Researcher: The target is the bacterial molybdopterin synthase sulfur carrier subunit: MPVVYIPALMRDLTGGAERVEVEGATLRQVVNNLDARFPGAKARLCQEDRIRPGVAVAVDGEITRMGMLQAVRPDSEVHFVPAVSGGC

The starting nanobody is: EVQLVESGGGVVQPGGSLRLSCAASGFIFSIAAMYWYRQAAGIERELIARISAYGSTTYVDSVKGRFTISRDNSENTMYLQMNSLRAEDTGLYYCAKHSNGDYSPRRSYIWGQGTLVTVSS

The predicted pose of the binder on its target:
Amino acid sequence: MPVVYIPALMRDLTGGAERVEVEGATLRQVVNNLDARFPGAKARLCQEDRIRPGVAVAVDGEITRMGMLQAVRPDSEVHFVPAVSGGC
Amino acid sequence: EVQLVESGGGVVQPGGSLRLSCAASGFIFSIAAMYWYRQAAGIERELIARISAYGSTTYVDSVKGRFTISRDNSENTMYLQMNSLRAEDTGLYYCAKHSNGDYSPRRSYIWGQGTLVTVSS
Repeated sequence: MPVVYIPALMRDLTGGAERVEVEGATLRQVVNNLDARFPGAKARLCQEDRIRPGVAVAVDGEITRMGMLQAVRPDSEVHFVPAVSGGC
Repeated sequence: EVQLVESGGGVVQPGGSLRLSCAASGFIFSIAAMYWYRQAAGIERELIARISAYGSTTYVDSVKGRFTISRDNSENTMYLQMNSLRAEDTGLYYCAKHSNGDYSPRRSYIWGQGTLVTVSS
């Protein structure tokens, strides 16, 4: 199963767990299955079925530009990180 | 562009040791799982060790207790410490990472060029 690294912004939903295993062959499937296990997770990460502008996704060490279509493999590691908005 | 460069291969006697290095660039090394593979002549590449982004390690049974995978995220470098080397450990050693694949979900690995390890009496 893919391993999802849980960002601080949603660790209250996972009871403090920093990593969870979640099925999925695409980022959409992973996010939907994560939300099924931890209700509210999709709302924290997504808006209107898209990754929120303030969130970036890295799969296997590379930031994806495919959004919810990003392929995910059974041994992939998925990180949700704050998107770097230019400094203020 | 992702690049992986192996080094540290050489000729050793049975029972000897080598330390391999894999210098990485072009991706966020600290959040990527990394892999060591090897290939003996006439055989397909064999996974031998994996290290997760958080440092958890997995080994194939044939190298457990003899090989140690490690990483130094500050140097963007992965290592393989090989102890108690045997003739059957001879081969070309590759570091690898999974690509997240812009063009094909089935594209799975980015490879280095390999470093040769020869164990001979």

How does it sit?

Modeller: All structures and binding effects here are computed, and none is measured. Numbering runs sequentially along each chain, without an antibody scheme.

In CDR1, Ile28 lies against target Gly61 and Ile63, and Ile31 against target Gly61 and His79. In CDR2, Arg50 forms a salt bridge with target Glu77, while Tyr54 rests on target Tyr5 and Arg19. In CDR3, Lys97, His98 and Asn100 meet target loops bearing Asp60, Glu62, Gln70, Arg73 and Asp75.

Researcher: What does Ile28Lys do in CDR1?

Modeller: It is predicted to be harmful. Ile28 touches target Ile63 and shares a backbone hydrogen bond with target Gly61, whereas the mutant cannot be placed reliably. A charge may be a poor neighbour for that hydrophobic side chain.

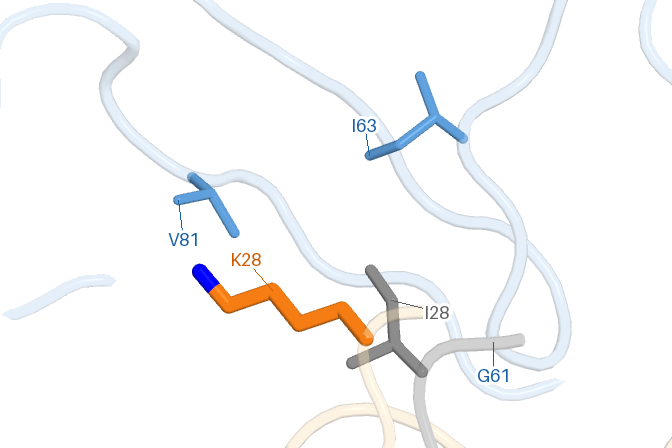
Ile28Lys, with the old side chain in gray, the new one in orange, and target Gly61, Ile63 and Val81 in blue. Throughout, dashed lines are the polar contacts of just the one model drawn; only those that persist from model to model count as bonds in the text.

Researcher: And Ala53Ser, in CDR2?

Modeller: That is predicted to be helpful, and the mutant becomes the working design. Serine keeps alanine's backbone hydrogen bond to target Glu77, and its hydroxyl adds bonds to target Tyr5 and Glu77, which probably explains the gain. Binder Arg107 also comes against target Arg73.

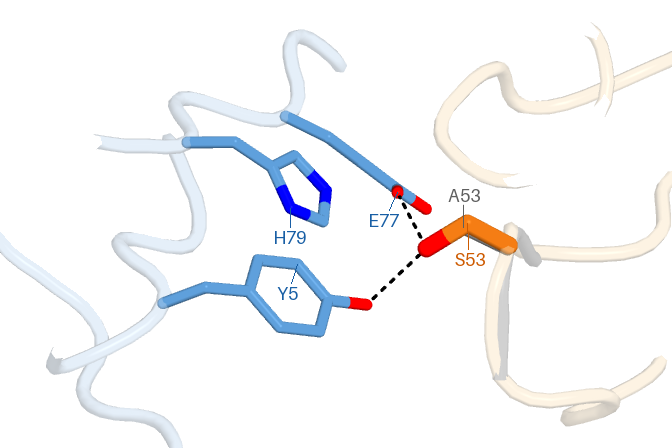
Ala53Ser beside target Tyr5, Glu77 and His79.

Researcher: What about Arg107Glu in CDR3?

Modeller: It is predicted to be harmless, with no gain, so arginine stays. Arg107 lies near the like-charged target Arg73, but glutamate finds no lasting contact. Removing a possible repulsion does not necessarily create a salt bridge.

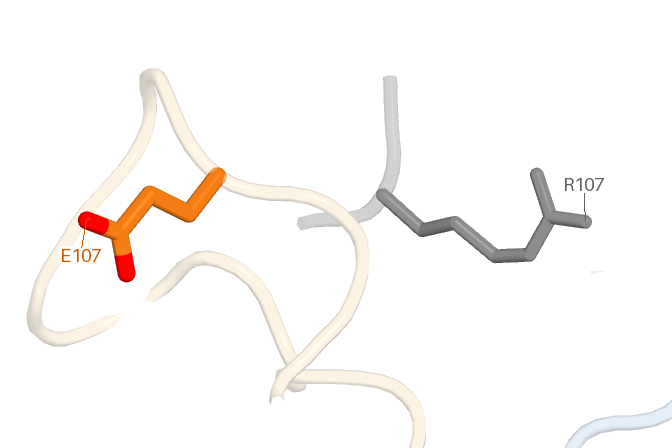
Arg107Glu, with the old binder laid onto the new pose and no target residue near enough to draw.

Researcher: How does Tyr54Leu fare in CDR2?

Modeller: This substitution is predicted to be harmful. Tyrosine spans target Tyr5 and Arg19, while leucine reaches only Tyr5, and binder Arg107 leaves target Arg73. The broad ring seems to cover this surface better.

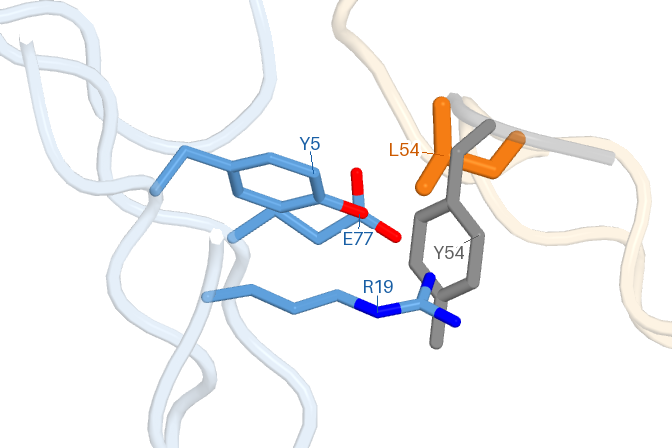
Tyr54Leu with target Tyr5, Arg19 and Glu77.

Researcher: And Lys97Tyr, in CDR3?

Modeller: It is predicted to be very harmful. Lysine forms a salt bridge with target Glu62 and a hydrogen bond to the backbone of target Asp60. With tyrosine, no dependable pose emerges, plausibly because a bulky neutral ring cannot serve that acidic loop.

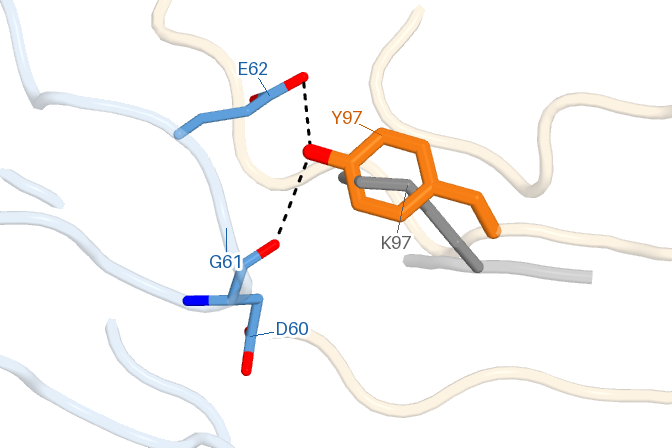
Lys97Tyr near target Asp60, Gly61 and Glu62.

Researcher: What happens with Asn100Ser in the same loop?

Modeller: The prediction is that it is harmful. Asparagine touches target Val59 and Gln70 and hydrogen-bonds to the backbone of target Glu62. Serine still bonds to Glu62, but the backbone-mediated bonds with that residue disappear, suggesting a poorer geometric match. Binder Tyr103 and Arg107 also lose their contacts with target Met66 and Arg73, respectively.

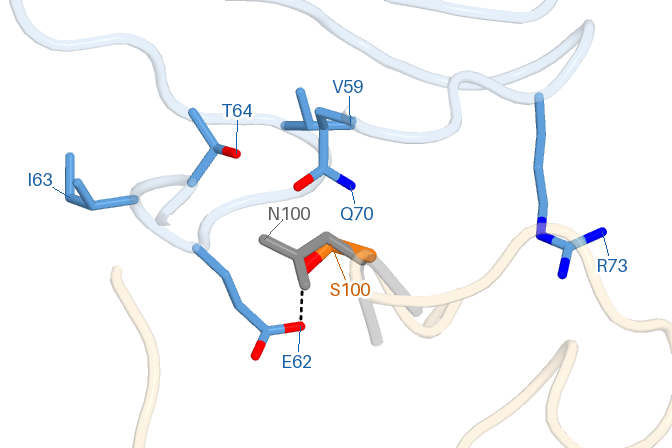
Asn100Ser among target residues including Val59, Glu62 and Gln70.

Researcher: Back in CDR2, what about Ser53Tyr?

Modeller: Relative to serine, it is predicted to be harmful. The ring contacts target Tyr5, Arg19, Glu77 and His79, and binder Ala33 gains a backbone hydrogen bond to Glu77. However, serine's side-chain hydrogen bonds are gone, and the wider contact apparently does not repay them.

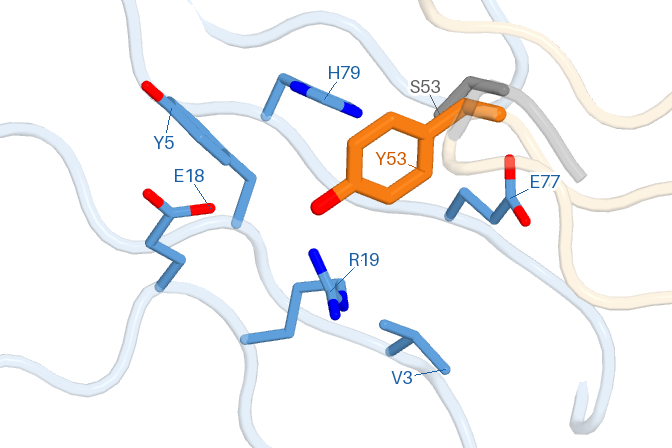
Ser53Tyr among target residues including Tyr5, Arg19, Glu77 and His79.

Researcher: What does Lys97Arg do?

Modeller: It is predicted to be very harmful. Arginine retains both the salt bridge with target Glu62 and the bond to the backbone of target Asp60, so the contacts do not explain the drop. Lysine's size and shape may matter along with its charge.

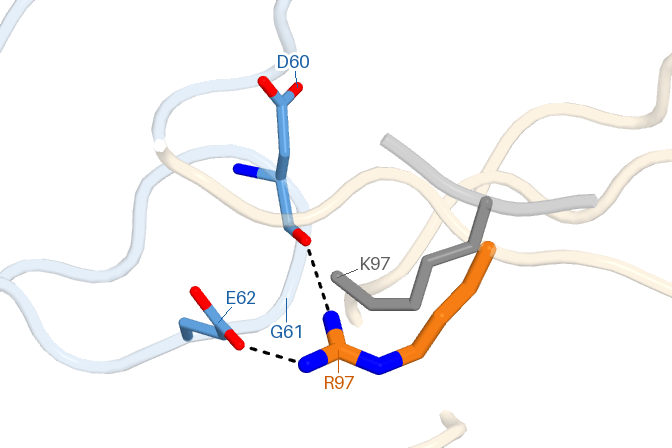
Lys97Arg beside target Asp60, Gly61 and Glu62.

Researcher: And Ser52Leu, in CDR2?

Modeller: A strongly harmful effect is predicted. Serine only grazes target Glu77, whereas leucine presses against it. Binder Arg50 loses its salt bridge with Glu77 and its hydrogen bond to the backbone of target Asp75, so the added bulk probably disrupts a neighbour's polar contacts.

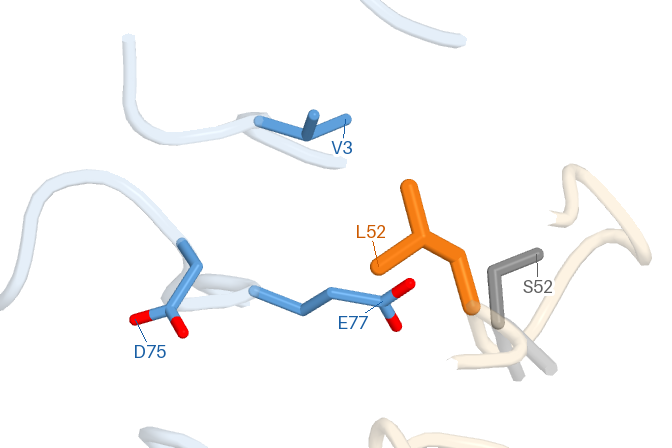
Ser52Leu with target Val3, Asp75 and Glu77.

Researcher: How does Lys97Ser fare?

Modeller: It is predicted to be very harmful, and the mutant has no trustworthy pose. Short, neutral serine presumably cannot replace lysine's links to target Asp60 and Glu62.

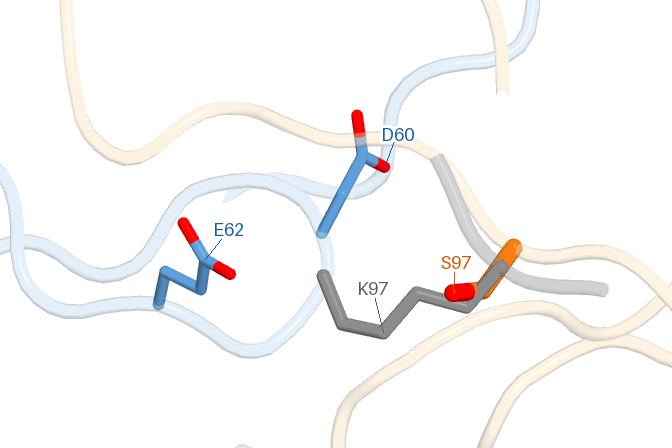
Lys97Ser near target Asp60 and Glu62.

Researcher: What about Asn100Lys?

Modeller: That is predicted to be harmful. Lysine stretches along target Val59, Glu62, Ile63 and Thr64 but lacks asparagine's bond to the Glu62 backbone. Serine lacks it too, which suggests that this bond matters. Binder Asp102 and Tyr103 gain contacts, while binder Tyr35 and Arg50 lose hydrogen bonds to target Asp75.

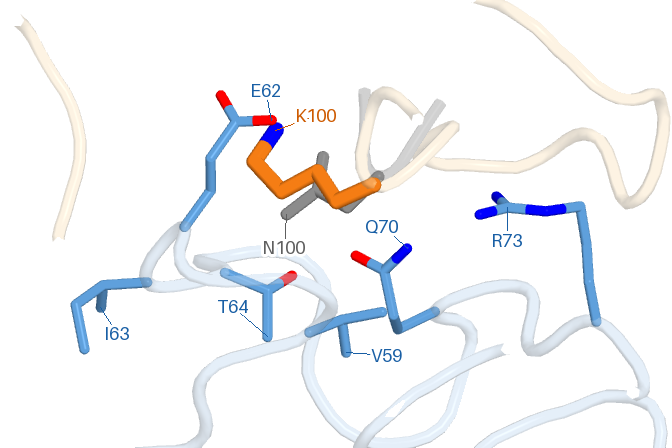
Asn100Lys among target residues including Val59, Glu62, Ile63 and Thr64.

Researcher: In CDR1, what does Ile28Leu do?

Modeller: It is predicted to be harmless but no better, so isoleucine stays. Leucine preserves the backbone bond with target Gly61 and the contact with target Ile63. It also leans on Gly61, while binder Arg107 slips off target Arg73.

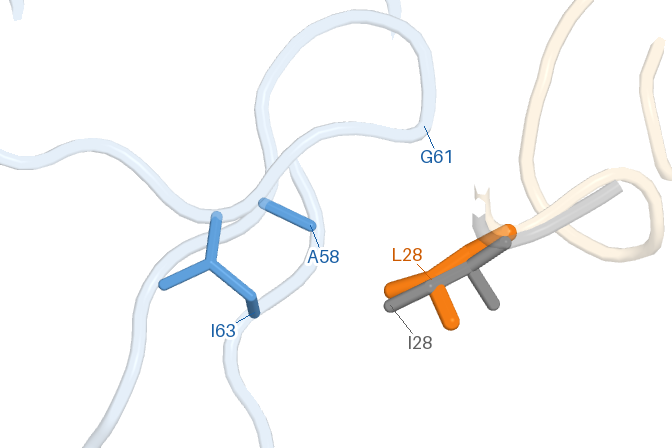
Ile28Leu beside target Ala58, Gly61 and Ile63.

Researcher: And Ile28Tyr?

Modeller: This is also predicted to be neutral and is not kept. Its contacts change just as leucine's do. The position appears to accept different uncharged shapes that can cover target Ile63.

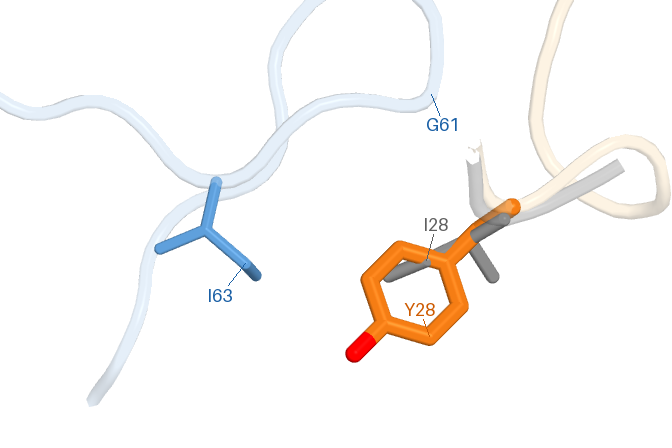
Ile28Tyr with target Gly61 and Ile63.

Researcher: What happens with Ala32Tyr, also in CDR1?

Modeller: It is predicted to be very harmful. Alanine just brushes target Asp60 and Gly61, and the mutant cannot be positioned with confidence. There is probably too little room for a ring.

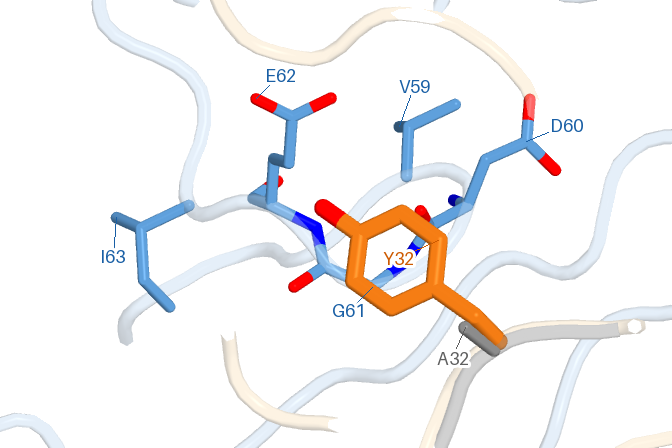
Ala32Tyr laid onto the earlier design's pose, with target residues Val59 through Ile63.

Researcher: And nearby Phe27Gln?

Modeller: The substitution is predicted to be severely harmful. Phenylalanine has only glancing contact with target Gly61 and Glu62, and glutamine holds none consistently. Binder Ile28 loses its backbone bond with Gly61, so the ring may help by supporting the shape of CDR1.

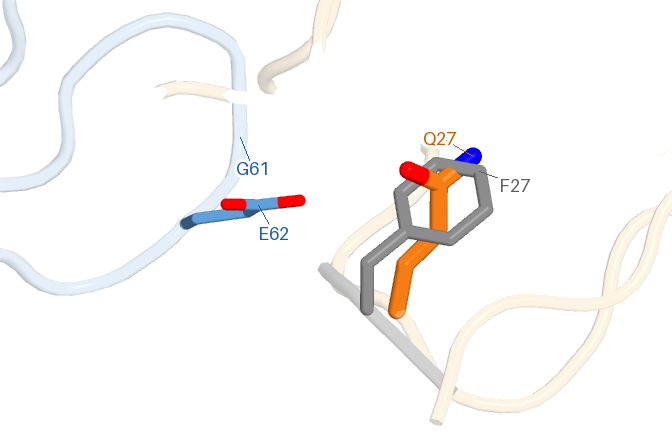
Phe27Gln near target Gly61 and Glu62.

Researcher: How does His98Leu fare in CDR3?

Modeller: It is predicted to be helpful and joins Ala53Ser in the working design. Histidine lies against target Arg73 and Asp75, and leucine against target Asp60 and Asp75. Binder Arg107 trades its packing against Arg73 for a backbone hydrogen bond, binder Ile28 settles against target Gly61, and binder Asn100 loses a backbone bond to target Glu62. Leucine cannot pair with the acidic side chains, so a better steric fit is a plausible cause.

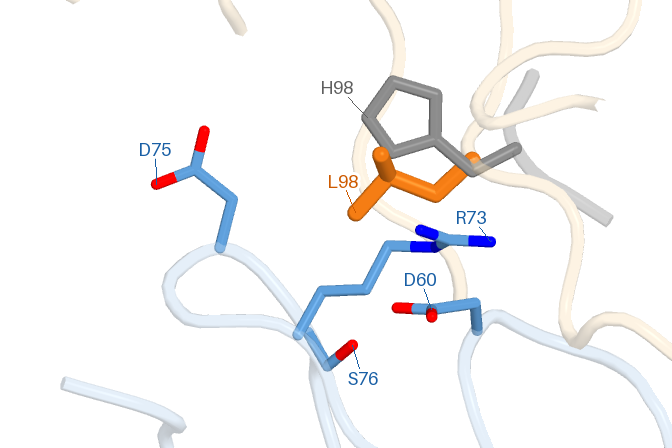
His98Leu with target Asp60, Arg73, Asp75 and Ser76.

Researcher: What about Ile31Leu in CDR1?

Modeller: This is predicted to be helpful and is carried forward. Like isoleucine, leucine touches target His79 and makes a backbone hydrogen bond to it. Packing against target Gly61 gives way to a bond between the two backbones, and binder Ala32 now rests on target Asp60. Moving the side-chain branch outward may let the loop sit closer.

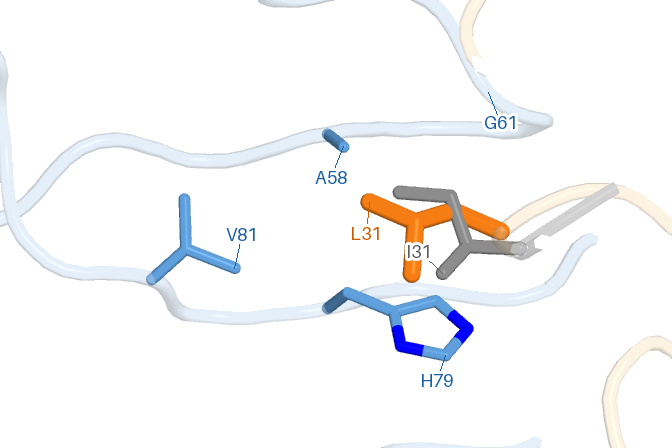
Ile31Leu beside target Ala58, Gly61, His79 and Val81.

Researcher: Which design ranks best overall?

Modeller: Ile31Leu+Ala53Ser+His98Leu is predicted to be far better than the start, with a confidently modelled interface. Its sequence is: EVQLVESGGGVVQPGGSLRLSCAASGFIFSLAAMYWYRQAAGIERELIARISSYGSTTYVDSVKGRFTISRDNSENTMYLQMNSLRAEDTGLYYCAKLSNGDYSPRRSYIWGQGTLVTVSS

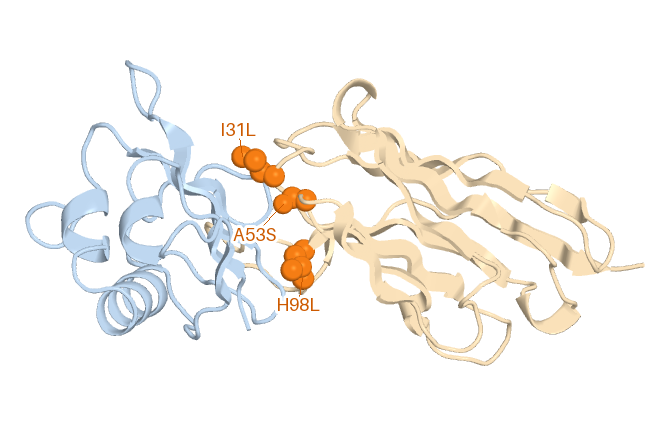
The final complex, with the target in pale blue, the binder in pale orange, and binder Leu31, Ser53 and Leu98 as orange spheres.

Researcher: What does this target want from a binder?

Modeller: The predictions favor closely fitted partners for its acidic residues and exposed backbone. Binder Lys97 serves target Asp60 and Glu62, Asn100 lies beside target Glu62 and Gln70, and Arg50 and the small hydroxyl of Ser53 engage target Glu77. Around these, they favor leucine at binder positions 31 and 98, aromatic rings at 27 and 54, and a sizeable uncharged residue at 28, with the CDR1 backbone bonded to target Gly61.

They disfavor bulk at binder positions 32, 52 and 53, lysine at 28, serine or lysine at 100, and replacing Lys97, even with arginine. Added contact tends not to pay here when it costs an existing hydrogen bond or salt bridge.